Researcher: The target is a DUF7673 domain-containing protein from Burkholderiales: MAALCRLLKIAQGDSGQCRHVAGFLLSLYNGNRFKMDLTDFRCLDQAIFADCLAVLKMDYRPAMEVHCYFLNGGEIFEQLAADWNIRDYSLEVPR

The starting nanobody, numbered sequentially, is: QVQLQESGGGLVQAGGSLRLSCAASGRTDGIVTEGWFRQAPGKEREFVATIILEVDLTYYTDSVKGRFTISRDNAKNTVYLQMNSLKPDDTAVYYCAALIVYEDEDGQDKPDEYWGQGTQVTVSS

Predicted starting complex, target first:
Amino acid sequence: MAALCRLLKIAQGDSGQCRHVAGFLLSLYNGNRFKMDLTDFRCLDQAIFADCLAVLKMDYRPAMEVHCYFLNGGEIFEQLAADWNIRDYSLEVPR
Amino acid sequence: QVQLQESGGGLVQAGGSLRLSCAASGRTDGIVTEGWFRQAPGKEREFVATIILEVDLTYYTDSVKGRFTISRDNAKNTVYLQMNSLKPDDTAVYYCAALIVYEDEDGQDKPDEYWGQGTQVTVSS
Repeated sequence: MAALCRLLKIAQGDSGQCRHVAGFLLSLYNGNRFKMDLTDFRCLDQAIFADCLAVLKMDYRPAMEVHCYFLNGGEIFEQLAADWNIRDYSLEVPR
Repeated sequence: QVQLQESGGGLVQAGGSLRLSCAASGRTDGIVTEGWFRQAPGKEREFVATIILEVDLTYYTDSVKGRFTISRDNAKNTVYLQMNSLKPDDTAVYYCAALIVYEDEDGQDKPDEYWGQGTQVTVSS
């Protein structure tokens, strides 16, 4: 839980790492809409990468979706996507 | 196992200010997020403002941005909502809420929600 909160704060920053963390969190939030390039992990500081691994362990057999750990989780993650203009594959023309 | 006590509601003229308080007691060590929701008559309860305690991140619904401020006094386990430039549309019952994460018997985090009883805020024109 603490790792998820730390990553969410990092994703609010303004660096290239922050964007990669945002992409990671969004891909867990809605994997149909948001995709992550796994090589983006190579850009992360070791402590941030360790937090990503902790969140993956939590989400492997989740009691709840990642956004449900926050009172306004849906608003948080949608705002994150909008702030970074993250590509939303649900808006893509099929075929 | 957590009690939330709201205070600070009342009647105020448009353009006025109120400060709501939400004191948490009981087993508060697992609180991840606290915040305020409101429900006007005939409407669904809506998100107003929340704070993620460990990292001090705040979120606001669009209609209150720039007018409302959520804050926390860690020593008192109390969350505040400072409401400025109040409008008649802000009239509602305001509920304090807390989300607590417990570890279950399998070692997984399990969220649970706790709510106050609500405090009436009425903004007259």

How does it sit?

Modeller: Every structure and binding effect here comes from prediction, not measurement. CDR2 lies against the target's helical C5, L8, K9 and Q12. CDR1, CDR3 and framework residues F37 and F47 gather around the target's Y69, F70, L71 and N72.

Researcher: The first trial combines V32L in CDR1, V55P in CDR2 and P111M in CDR3. V32 touches the target's M1, V55 meets C5 and K9, and P111 meets M64 and Y69.

Modeller: It underperforms in silico, and the binder cannot be placed reliably. Proline restricts the backbone where V55 forms a backbone hydrogen bond with K9, but any of the replacements could be responsible.

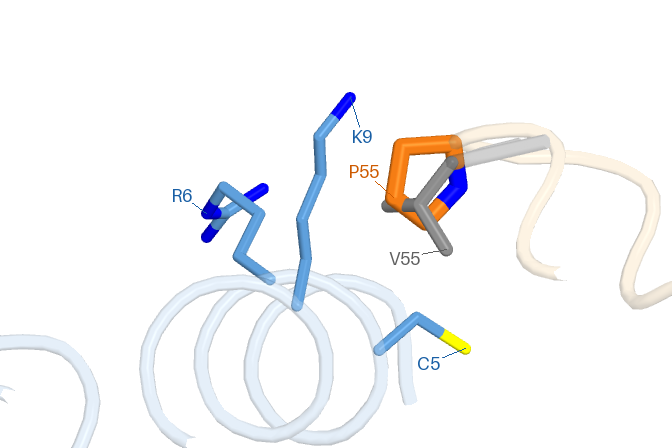
V55P beside target C5, R6 and K9, with the old side chain gray, the new one orange and target residues blue. Only one of the repeated predictions is pictured each time, with dashes for its possible hydrogen bonds; the description keeps to bonds found in a majority of the models.

Researcher: What about L57H? This CDR2 leucine rests against the target's L8, K9 and Q12.

Modeller: Predicted affinity falls, again without a dependable binding position. Histidine may be too polar for the surface around L8.

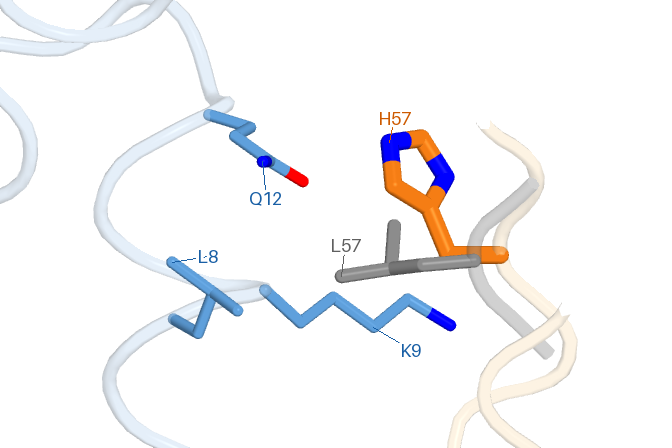
L57H with target L8, K9 and Q12.

Researcher: And V32N with T33S? V32 touches the target's M1, and T33 lies against F70 and L71.

Modeller: The pair is predicted to strengthen binding and becomes the best design so far. N32 hydrogen-bonds to the backbone of Y69, and S33 to that of L71. Small polar groups seem to suit this loop's exposed backbone, though the credit cannot be divided.

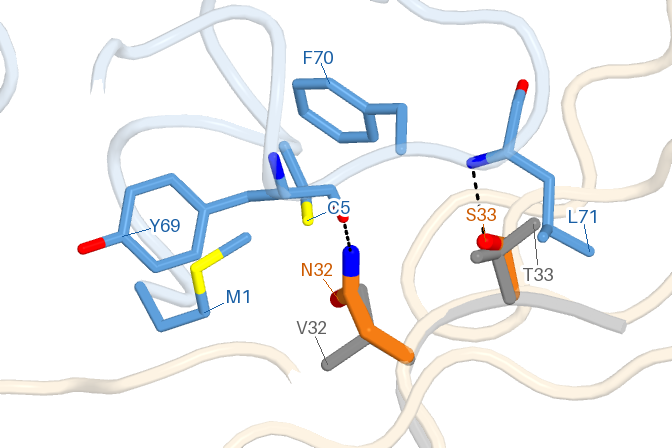
V32N and T33S with target M1, C5, Y69, F70 and L71.

Researcher: In CDR3, L99 contacts the target's Y69, F70 and L71. What does L99F do?

Modeller: It is expected to hurt. The ring also reaches C68, but the binder's Q108 and D109 lose hydrogen bonds involving backbone atoms, although D109 bonds to Y69 another way. The extra bulk may displace CDR3.

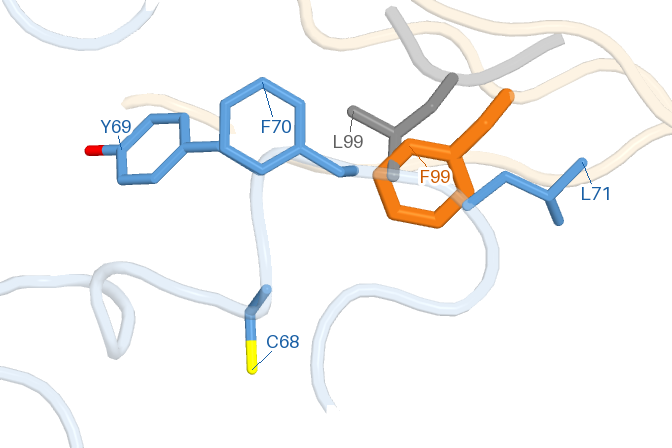
L99F with target C68, Y69, F70 and L71.

Researcher: Suppose N32I and S33L replace the residues bonded to the backbone of the target's Y69 and L71.

Modeller: That underperforms the best design so far in silico. I32 touches M1, and L33 meets F70 and L71. Neither side chain can hydrogen-bond, and nonpolar contact apparently does not compensate.

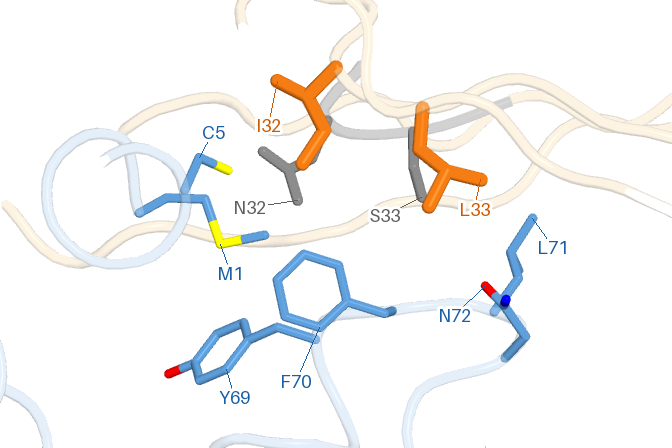
N32I and S33L with target M1, C5, Y69, F70, L71 and N72.

Researcher: How about S33D alone, at the serine bonded to the target's L71 backbone?

Modeller: Predicted affinity is about unchanged, so serine stays. Aspartate keeps that bond and leans against F70 and L71, while the binder's V101 loses touch with Y69. Gains and losses may cancel.

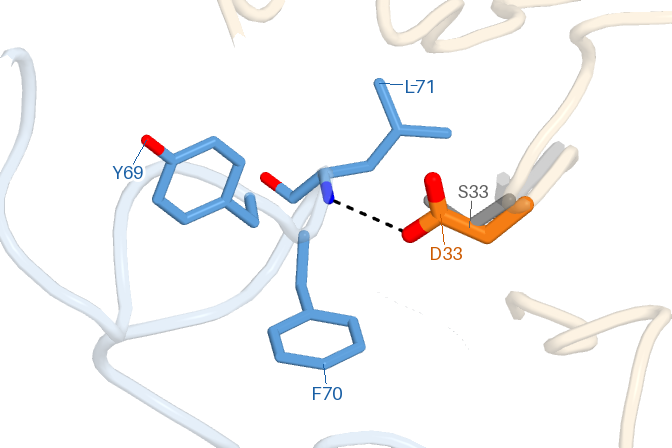
S33D with target Y69, F70 and L71.

Researcher: Take V55D with V101I. V55 contacts the target's C5, R6 and K9, with a backbone hydrogen bond to K9. V101, in CDR3, touches M1 and Y69.

Modeller: This trial is predicted to weaken binding. I101 keeps the same partners, but D55 retains only K9, without the hydrogen bond. Despite the positive charges nearby, a nonpolar side chain may fit better, though V101I could also contribute.

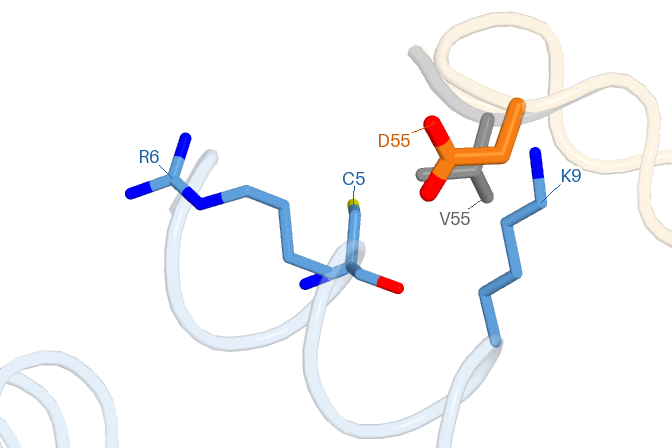
V55D with target C5, R6 and K9.

Researcher: What happens with L99N, replacing the leucine against the target's Y69, F70 and L71?

Modeller: Predicted affinity drops. Asparagine touches only L71, and the binder's S33 loses its hydrogen bond. A polar amide probably covers this hydrophobic patch poorly.

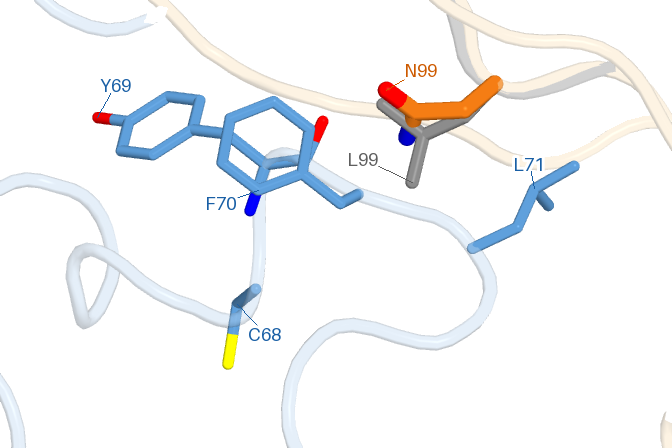
L99N with target C68, Y69, F70 and L71.

Researcher: L53 in CDR2 has no consistent contact with the target. Does L53V matter?

Modeller: It outperforms in silico and is carried forward. Valine makes no lasting contact either, so the contacts do not explain the gain.

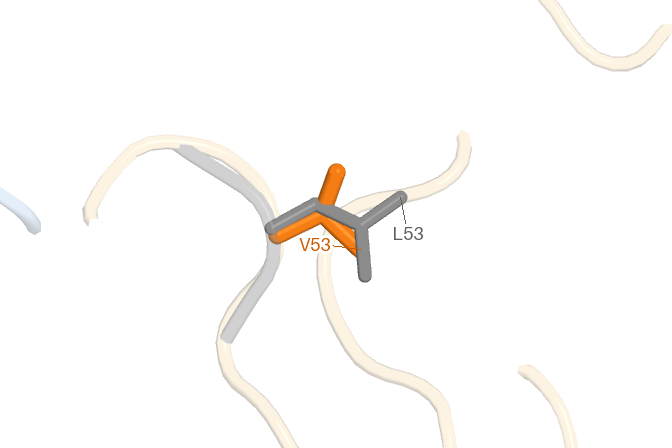
L53V, with no target residue close enough to be drawn.

Researcher: And P111A? The proline sits against the target's M64, C68 and Y69.

Modeller: This is expected to help and joins the best design so far. Alanine touches only M64, while the binder's D109 exchanges its backbone hydrogen bond to Y69 for a side-chain one. Removing the rigid ring may let CDR3 settle differently.

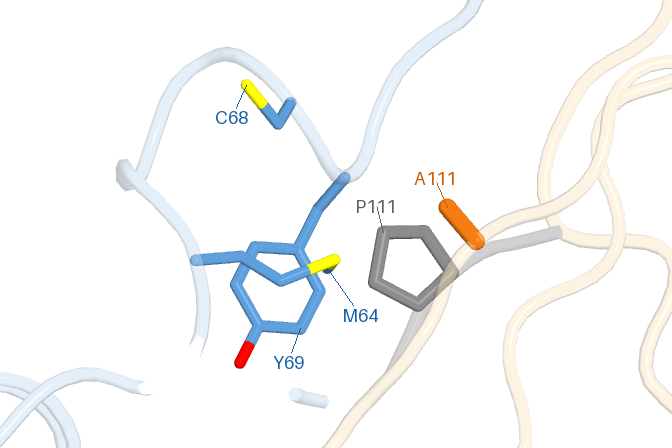
P111A with target M64, C68 and Y69.

Researcher: Consider S33I, V55L and L99V together. S33 bonds to the target's L71 backbone, V55 meets C5 and K9, and L99 now touches L71.

Modeller: Predicted affinity falls sharply, and no trustworthy arrangement emerges. Losing the serine hydroxyl may matter, but this trial cannot separate the replacements.

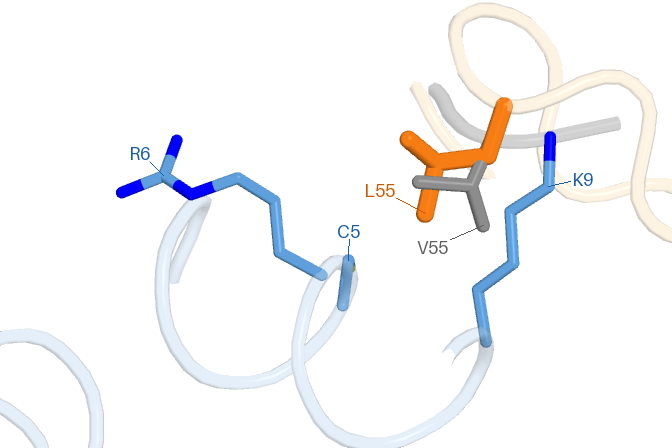
V55L with target C5, R6 and K9.

Researcher: Y59 in CDR2 hydrogen-bonds to the target's Q12 and lies against Q12 and I76. What about Y59A?

Modeller: It is predicted to weaken binding. Alanine only grazes I76 and loses Q12, probably leaving the surface under the ring uncovered.

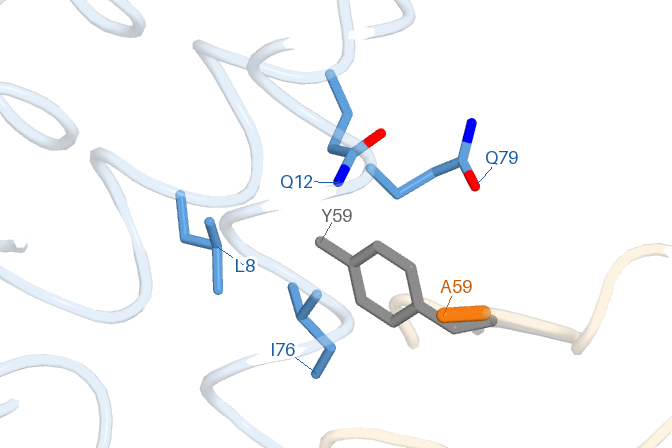
Y59A with target L8, Q12, I76 and Q79.

Researcher: Now E54Q, L57F and Y59F, all in CDR2. E54 touches the target's A2, L57 meets L8 and Q12, and Y59 has its Q12 and I76 contacts.

Modeller: The combination outperforms in silico and is kept. Q54 touches C5, F57 adds I76, and F59 lies against E75, I76 and Q79. The binder's D56 and T58 gain backbone hydrogen bonds with K9 and Q12, while V55 loses its own. The rings may bridge the target's helices better, but no replacement is isolated.

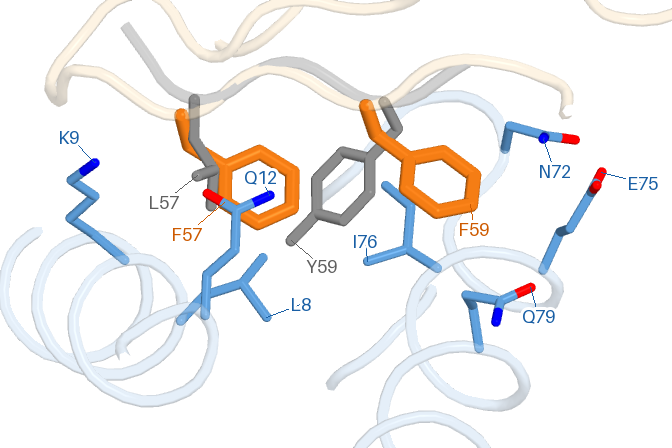
L57F and Y59F with target L8, K9, Q12, N72, E75, I76 and Q79.

Researcher: What does S33L do by itself? The serine still bonds to the target's L71 backbone.

Modeller: It is expected to hurt badly. Leucine contacts F70 and L71 without the hydrogen bond, and the binder's Q54 loses C5. The position seems to need something small and polar.

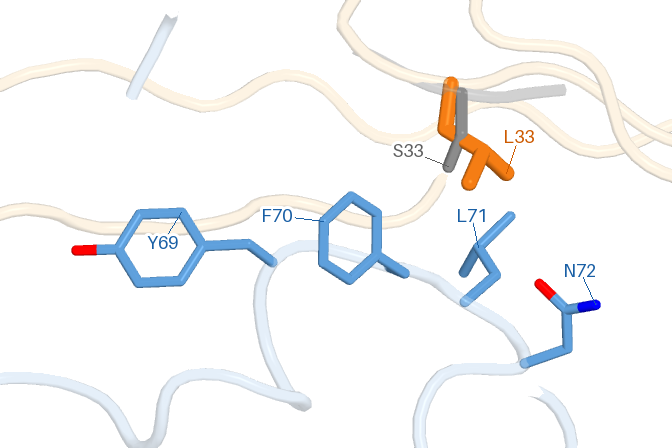
S33L with target Y69, F70, L71 and N72.

Researcher: And L99E, where the leucine now touches the target's Y69 and L71?

Modeller: It underperforms in silico. Glutamate contacts F70 and L71 and hydrogen-bonds to their backbone, but loses Y69. Those bonds may not repay the cost of putting a charge among hydrophobic residues.

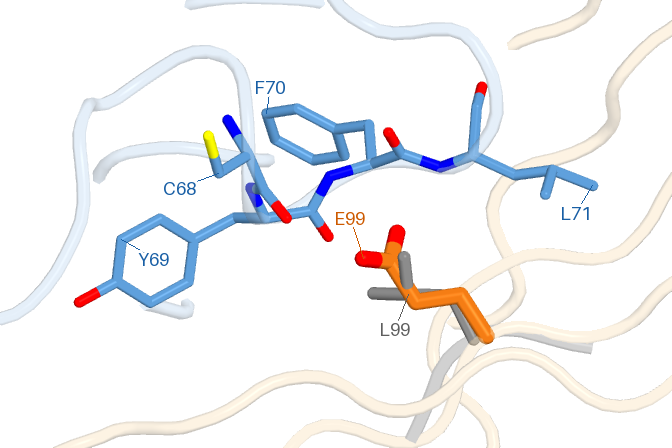
L99E with target C68, Y69, F70 and L71.

Researcher: How does S33D fare in this design, again replacing the serine bonded to the target's L71?

Modeller: This time predicted affinity falls, so serine remains. Aspartate keeps the bond and touches F70 and L71, but the binder's Q54 loses C5, as with S33L. The revised interface may tolerate extra size here less well.

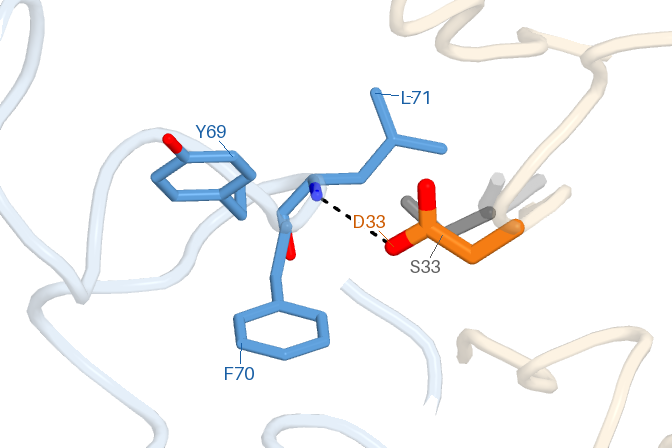
S33D with target Y69, F70 and L71.

Researcher: Which design comes out best overall?

Modeller: The one carrying V32N, T33S, L53V, E54Q, L57F, Y59F and P111A. Its interface is confidently modelled, and its predicted binding is far stronger than at the start: QVQLQESGGGLVQAGGSLRLSCAASGRTDGINSEGWFRQAPGKEREFVATIIVQVDFTFYTDSVKGRFTISRDNAKNTVYLQMNSLKPDDTAVYYCAALIVYEDEDGQDKADEYWGQGTQVTVSS

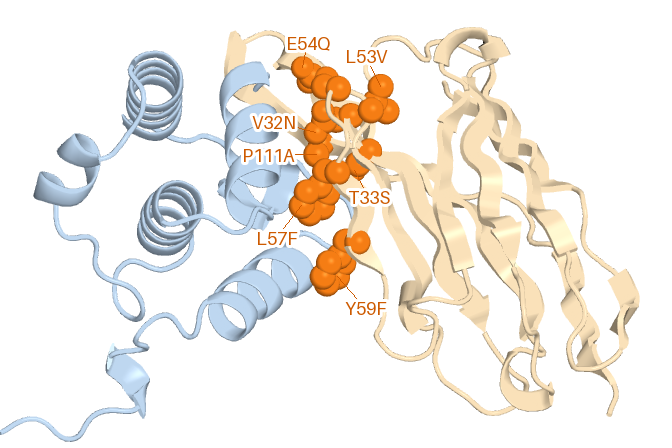
The final complex, with the target pale blue, the binder pale orange and side chains that differ from the start as orange spheres.

Researcher: What does this target want from a binder?

Modeller: Along the target's Y69 to L71 loop, the predictions favor small polar side chains that reach the backbone, N32 and especially S33. Beside them, L99 covers hydrophobic side chains and does better than phenylalanine, asparagine or glutamate.

Against the helices, they favor V55 near the target's C5 and K9, and aromatic F57 and F59 across L8, Q12 and I76, with those rings supported only together with Q54. Alanine is preferred to proline at 111, and valine to leucine at 53, the latter without direct contact.

They argue against bulky nonpolar residues at 33, histidine at 57 and stripping the ring from 59. Extra contacts or hydrogen bonds alone do not guarantee better predicted binding.